Target, a four helix bundle protein from an Elusimicrobiota bacterium (possibly one domain of it): MRHEDLEIWKKGYVFALSIYKVTNGFPREETYGLTSQLRRAALSIPLNIAEGSVRSSTKDFLHFLNIAEGSLAESYTLIKMACDLGYLSAEKREDLLNQVRVLHHMLNAFEASIRRKSKL

Starting nanobody (VHH): QVQLQESGGGLVQAGGSLRLSCAASGTISSFDFVGWYRQAPGKERELVAGIESDGRTNYADSVKSRFTISRDNAKNTVYLQMNSLKPEDTAVYYCAAFDFFSSRGSYWGQGTQVTVSS

Folding the sequences together gives this model.
């Protein structure tokens, strides 16, 4: 299955773009700090979904999906921190965290589905 | 494993009130976030109101001042008090709980229908 046909990839891609957009407004002092860390975590999500989707084994696919899950958790924490530091409005915080929650749910459901099909 | 059960939906006239309940089989206060989402036919599921582990509450602009989320830790239940209901509030309402620090991060209920007649 091509990763572009996966809802988890599409949502992950949109989330990463949202992070790049909002971090453009972060202080210059954060260029190699919070901005860099949050962008890296967000990018890792669609990239690992795509990498896993071209692997021949379900076990390898699940491994990359687990990496994407870890990056979601990292993004969740960094978004909260960005708001607490005053870099992100409460409204933007709520929107981004909701995207993370929905995507996390979708990832878990997808993982369960492919485990079931592969008898893992 | 946690299960969530929504109740309190039904048919109500515009301007009326309903109270939704989300009962959890586990400790509800241990989740990072518990929220009420809604989905009207042909639309995407949207966050309506949420409560974080530290008590911070969040509301969609369309429901601010009309809806109130609360949590009763003794009953493992999260409530959504819905006042001044409008036909636009008609949807299936879902309870969801999220915990990014455990291996099985999110749970969703089956939903309860809310119908607001004009």
């Amino acid at each position: 299955m091509r990763h572009e046909d996966l809802e988890i990839w599409k949502k992950g891609y949109v989330f990463a773009l949202s992070i790049y957009k909002v971090t453009n407004g972060f202080p210059r002092e954060e260029t190699y700090g919070l901005t860099s860390q949050l962008r890296r975590a967000a990018l890792s999500i669609p990239l690992n979904i795509a990498e896993g989707s071209v692997r021949s084994s379900t076990k390898d696919f699940l491994h990359f999906l687990n990496i994407a899950e870890g990056s979601l958790a990292e993004s969740y924490t960094l978004i909260k921190m960005a708001c607490d530091l005053g870099y992100l409005s409460a409204e933007k915080r709520e929107d981004l965290l909701n995207q993370v929650r929905v995507l996390h749910h979708m990832l878990n459901a997808f993982e369960a589905s492919i485990r079931r099909k592969s008898k893992l | 494993q946690v299960q969530l059960q929504e109740s309190g939906g039904g048919l109500v006239q515009a301007g009326g009130s309903l109270r939704l309940s989300c009962a959890a089989s586990g400790t509800i206060s241990s989740f990072d976030f518990v929220g009420w989402y809604r989905q009207a036919p042909g639309k995407e599921r949207e966050l309506v109101a949420g409560i974080e582990s530290d008590g911070r509450t969040n509301y969609a602009d369309s429901v601010k001042s009309r809806f109130t989320i609360s949590r009763d830790n003794a009953k493992n239940t999260v409530y959504l008090q819905m006042n001044s209901l409008k036909p636009e509030d008609t949807a299936v309402y879902y309870c969801a709980a999220f915990d990014f620090f455990s291996s099985r991060g999110s749970y969703w209920g089956q939903g309860t229908q809310v119908t607001v007649s004009s």

The site is a helical surface that includes target A73, Y76, R93, E94, V100, R101, H104, H105 and N108. Numbering is sequential along each chain, not an antibody scheme. The numbers overlap, so residues belong to the nanobody unless marked as the target's. All structures and effects on binding here are computed, not measured in a laboratory. Each mutant is built on and compared with the reference, the best design up to that point.

The first mutant is N58T, in CDR2, where the asparagine rests against target E94. It is predicted to be neutral. Threonine keeps that contact, so one small polar side chain apparently stands in for another.

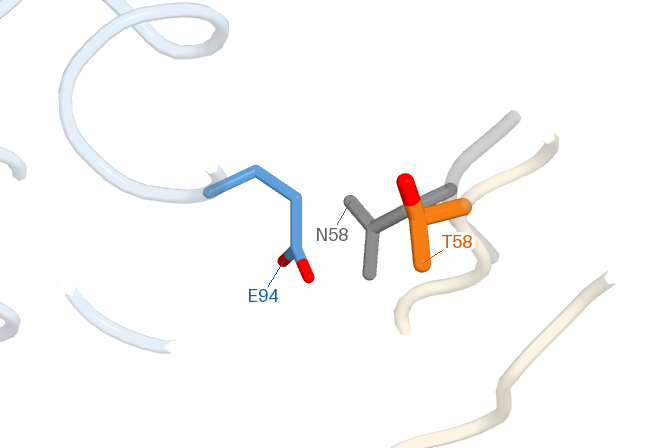
N58T beside target E94, with the old side chain gray, the new one orange and target residues blue. Dashes in these pictures mark polar contacts in a single prediction; the text counts only contacts that most of the models share.

F100I replaces a CDR3 ring lying against target A73, Y76, V100 and H104. The mutant outperforms in silico and becomes the reference. Isoleucine retains target Y76 and H104, while neighboring F101 picks up target A73. Possibly the smaller hydrophobic group lets this version of the loop settle differently over the patch.

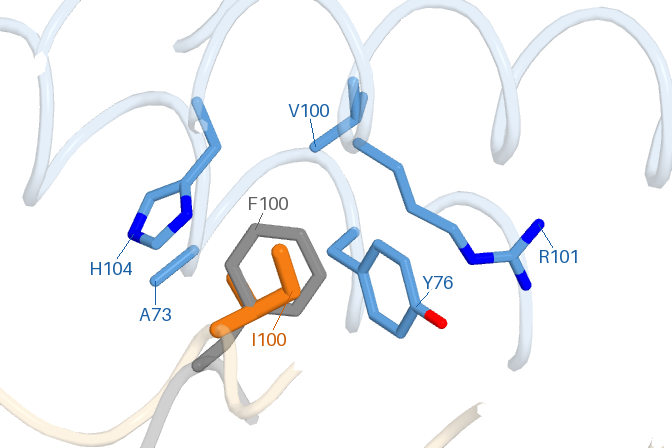
F100I among target A73, Y76, V100, R101 and H104.

S103R alters a CDR3 serine with no consistent target contact. The prediction is essentially unchanged, so the reference stays. Arginine only grazes target N108, and the framework hydrogen bonds from Y37 to target N98 and W108 to target H105 disappear without evident cost.

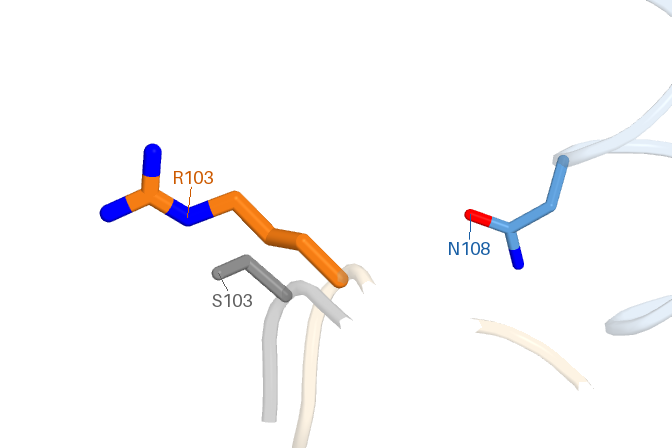
S103R near target N108.

R56E reverses a CDR2 charge. The arginine forms a salt bridge with target D84 and leans on target R93 despite their like charges. This substitution is predicted to be deleterious. Glutamate hardly reaches target R93, the bridge is gone, and D32 loses target Y76. Those contacts seem to be worth more than relief from the repulsion.

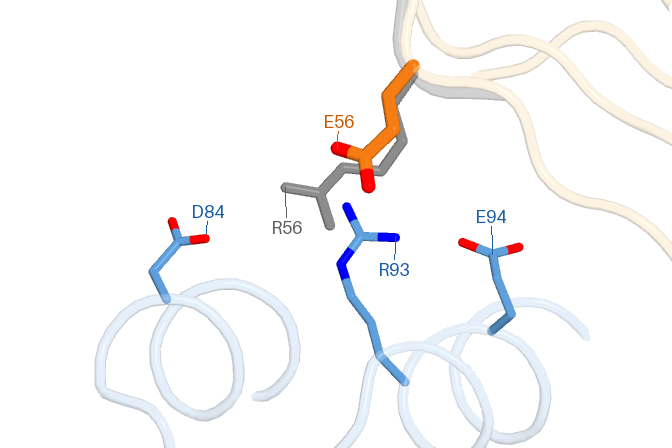
R56E with target D84, R93 and E94.

F98S+G105M changes CDR3 at a ring resting on target R101 and a glycine skimming target H104 and N108. The pair underperforms in silico. Serine only brushes target R101 and H104, and methionine adds no real contact, although E52 gains a salt bridge to target R101. Lost packing or a constrained loop could be responsible.

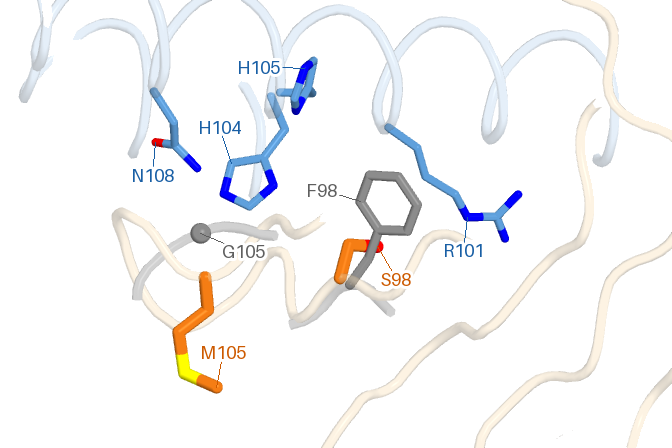
F98S+G105M near target R101, H104, H105 and N108.

F33L+G105S combines the CDR1 ring that contacts target R101 with that same glycine. It is predicted to be strongly deleterious. No reliable bound arrangement emerges, so there are no new contacts to interpret, and this mutant alone cannot separate the substitutions.

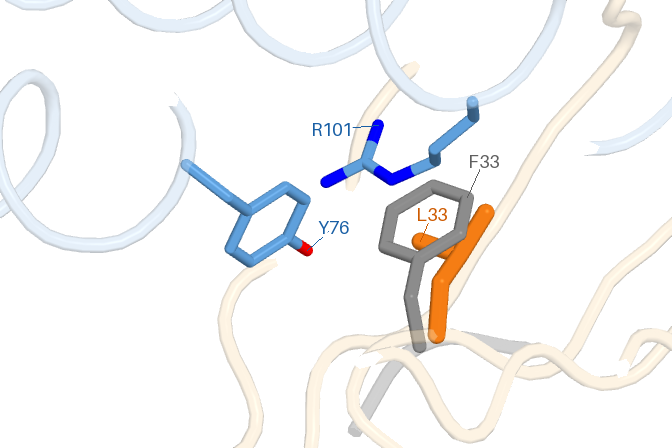
F33L with target Y76 and R101.

S102E puts an acid in CDR3 where serine lightly touches target H104. The result is neutral in silico, and the reference is kept. The new hydrogen bond to target H104 involves backbone, which suggests that the side chain matters little here.

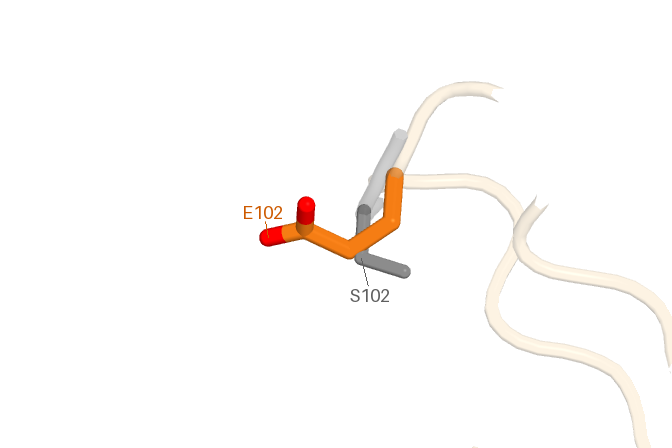
S102E, with no target residue close enough to draw.

D32G+G105K removes a CDR1 aspartate lying against target Y76 and lengthens the glycine near target H104 and N108. The mutant underperforms in the prediction. G32 has no steady contact and lysine remains peripheral, though R104 gains backbone hydrogen bonds to target H104 and N108. Losing the aspartate's contact may hurt, as may giving up glycine's backbone freedom.

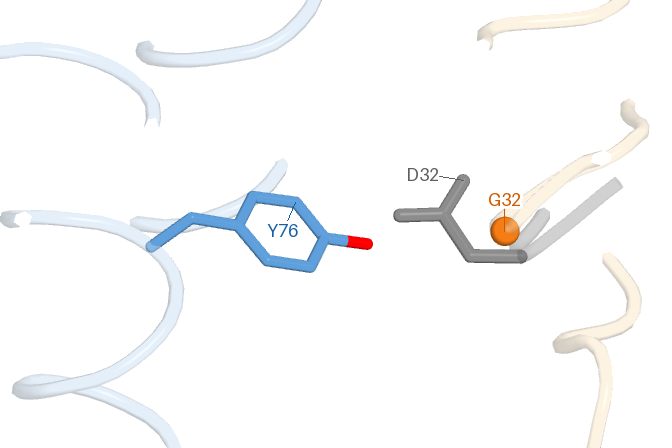
D32G beside target Y76.

In E52I+I100T, the CDR2 glutamate being replaced bridges to target R93 and sits near the like charge of target E94, while the isoleucine contacts target Y76 and H104. The pair underperforms badly in silico, and the model cannot place it with confidence. Removing a salt bridge and making a hydrophobic contact more polar are both plausible causes.

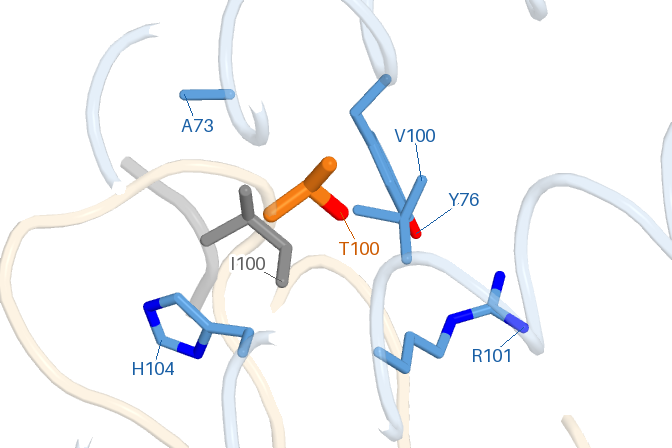
I100T laid onto the reference pose, with target A73, Y76, V100, R101 and H104.

F101N exchanges a CDR3 ring that covers target A73 and Y76 for a small amide. Predicted binding stays about level, and the substitution is not kept. Asparagine makes only a glancing contact with target A73, so the ring appears dispensable.

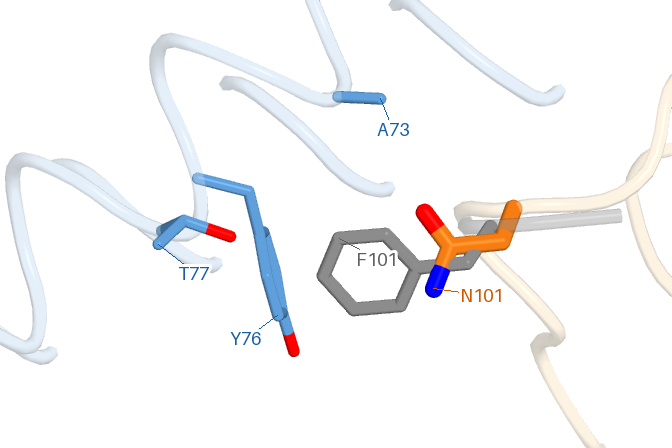
F101N near target A73, Y76 and T77.

D32Q+I100F changes the aspartate against target Y76 and the isoleucine against target Y76 and H104. The predicted effect is strongly deleterious. Glutamine scarcely meets target Y76, while phenylalanine contacts target Y76, V100, R101 and H104. Undoing the earlier gain at 100 probably contributes, and the weakened contact at 32 may add to it.

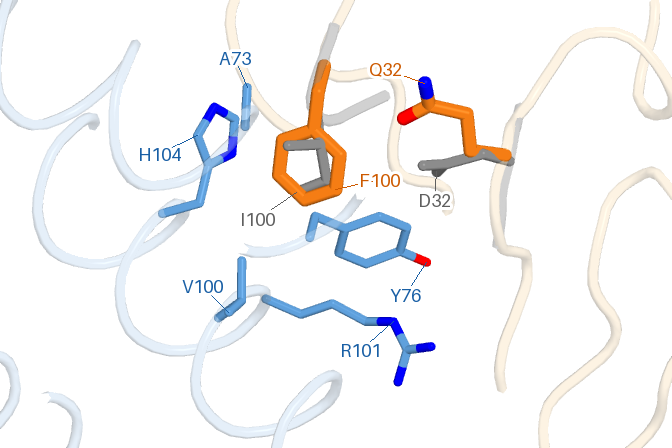
I100F+D32Q, with target A73, Y76, V100, R101 and H104.

F33L on its own tests the ring against target R101. It underperforms in silico. Leucine still contacts that arginine and E52 gains a bridge to it, but N58 loses a hydrogen bond to target E94. An aromatic face probably suits the flat, charged end of arginine better. The drop is smaller than for F33L+G105S, suggesting that G105S added harm there.

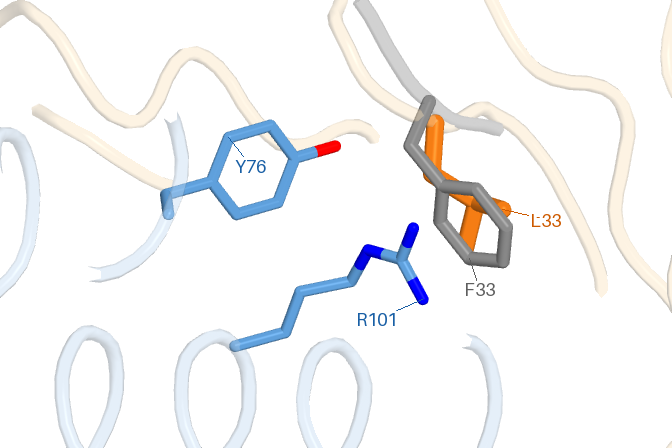
F33L beside target Y76 and R101.

R56Y+D99M replaces the arginine that engages target D84 and R93, plus a CDR3 aspartate just touching target H104. This combination is predicted to be deleterious. Tyrosine rests on target R93 and M99 gains a backbone hydrogen bond to target H104, but the bridge to target D84 and the D32 contact with target Y76 vanish. R56E shares those losses, which points toward position 56 without clearing D99M.

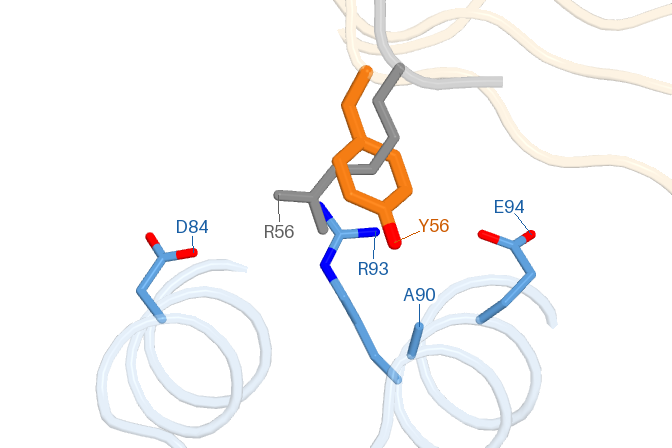
R56Y with target D84, A90, R93 and E94.

F98W enlarges the CDR3 ring on target R101. In silico, it underperforms. Tryptophan reaches target Y76, R101 and H104 and hydrogen bonds to that histidine. However, D32 loses target Y76, F101 loses target A73, and S106 loses its hydrogen bond to target H105. The bulk seems to displace useful neighbors.

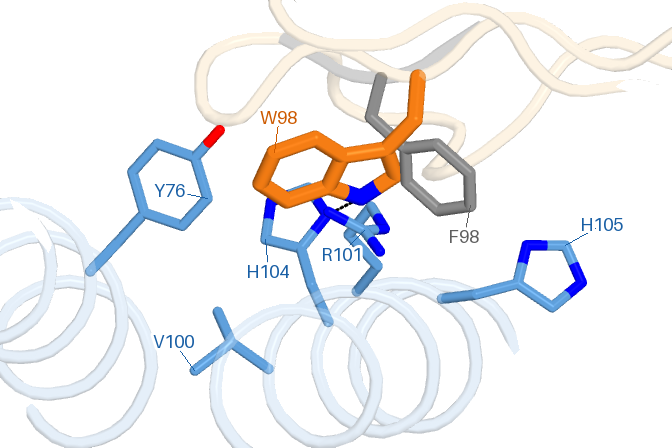
F98W among target Y76, V100, R101, H104 and H105.

F98N puts a small amide in place of the same ring on target R101. It is predicted to be beneficial and becomes the reference. Asparagine nestles against target R101 and H105, hydrogen bonding to the backbone of target R101 and to target H104 and H105. E52 also bridges to target R101 and S103 gains a backbone hydrogen bond to target N108, though R104 now sits near the like charge of target R115. An amide both donates and accepts hydrogen bonds, and probably reaches partners that serine cannot without tryptophan's crowding.

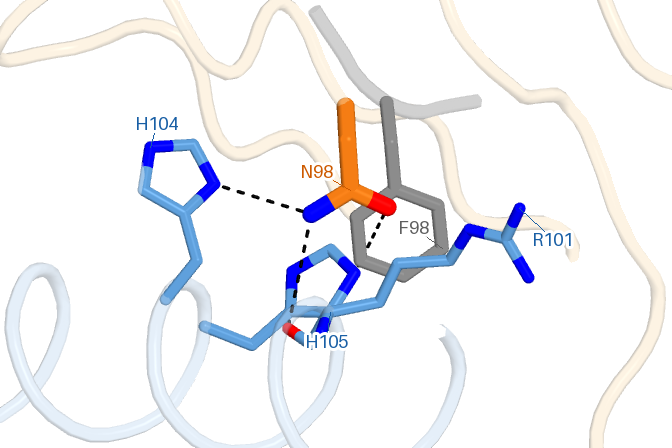
F98N with target R101, H104 and H105.

G105P+S106A alters adjacent CDR3 residues. Both now have backbone hydrogen bonds to target N108, and the serine also lies against target H105 and N108, hydrogen bonding to the histidine. The mutant underperforms severely in silico, with no trustworthy docked structure. Proline restricts the backbone and lacks an amide hydrogen, while alanine lacks the hydroxyl, so either could disrupt this network.

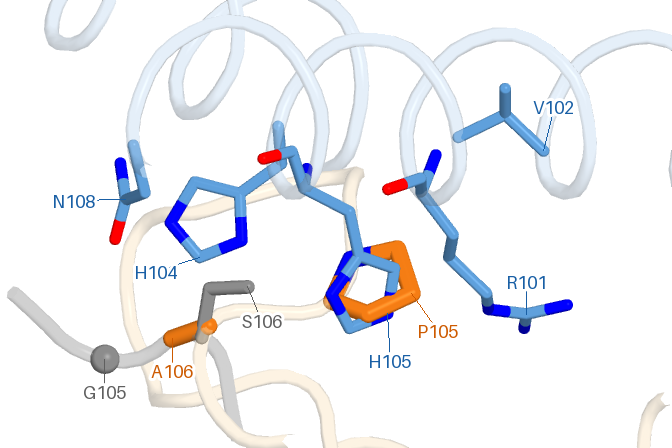
G105P+S106A laid onto the reference pose, with target R101, V102, H104, H105 and N108.

I100F+R104G changes the isoleucine, now against target A73, Y76, V100 and H104, and the CDR3 arginine near target R115. The pair outperforms in silico and is carried forward. Phenylalanine covers the same patch, and G104 makes a backbone hydrogen bond to target H104. S102 loses its own bond to that histidine, and Y37 and L47 leave target N98. Removing charge repulsion and freeing the loop may explain the gain, but neither substitution is tested alone in this background.

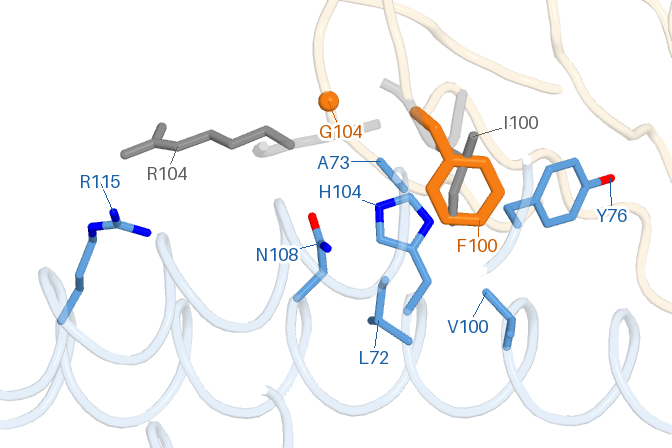
I100F+R104G with target L72, A73, Y76, V100, H104, N108 and R115.

F100W+S106D enlarges the ring on that patch and replaces the serine that lies against target H104 and H105 and hydrogen bonds to target H105 and N108. It is predicted to be strongly deleterious. The pose shifts, with tryptophan extending to target L72 and aspartate keeping the histidines but losing the backbone bond to target N108. Both E52 and N98 lose their hold on target R101. Added bulk or charge may be pulling the loop away from that anchor.

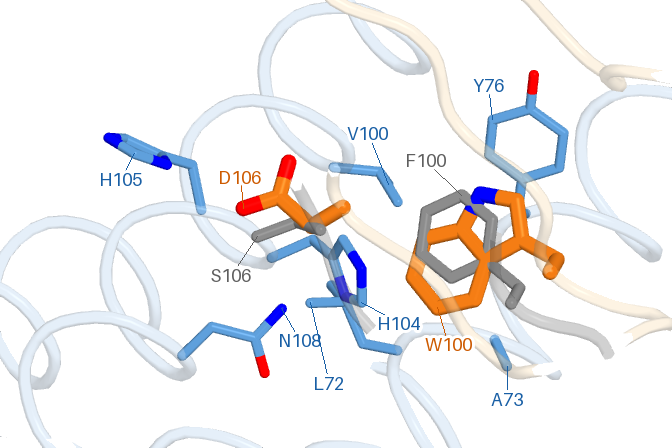
F100W+S106D with target L72, A73, Y76, V100, H104, H105 and N108.

The best design overall is therefore the starting nanobody with F98N+R104G, position 100 having returned to phenylalanine. It far outperforms the start in silico, and its interface is predicted with confidence.

Final sequence: QVQLQESGGGLVQAGGSLRLSCAASGTISSFDFVGWYRQAPGKERELVAGIESDGRTNYADSVKSRFTISRDNAKNTVYLQMNSLKPEDTAVYYCAANDFFSSGGSYWGQGTQVTVSS

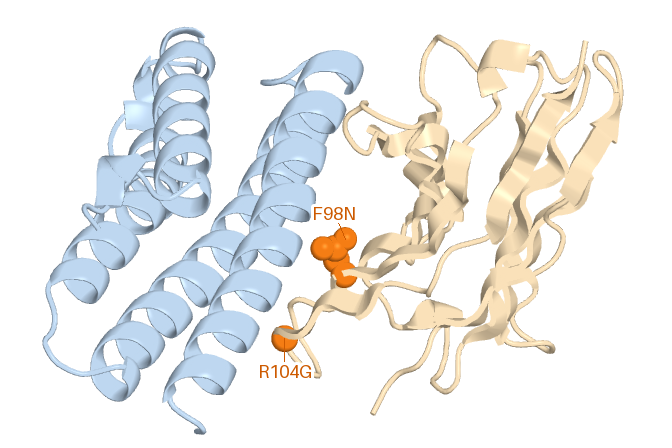
The final complex, target pale blue and nanobody pale orange, with side chains that differ from the start as orange spheres.

For this target, the predictions favor a compact amide at 98 that hydrogen bonds to target R101, H104 and H105, with an aromatic ring at 33 against target R101. Position 100 suits a hydrophobic group over target A73, Y76, V100 and H104, with isoleucine or phenylalanine depending on the surrounding loop. In CDR2, the best design has an acid at 52 pairing with target R93 and R101, arginine at 56 against target R93, and a small polar residue at 58 by target E94. Glycines at 104 and 105 and serine at 106 seem to let CDR3 lie close to target H104, H105 and N108, with framework W108 also holding target H105. Positions 101 to 103 tolerate the substitutions tried.

The predictions disfavor tryptophan at 98, leucine at 33 and glutamate at 56. Evidence from paired substitutions also cautions against replacing D32, E52, G105 or S106, putting threonine or tryptophan at 100, and keeping a positive charge near target R115. Extra contacts from a larger side chain appear to be a poor trade when they displace the neighboring ones.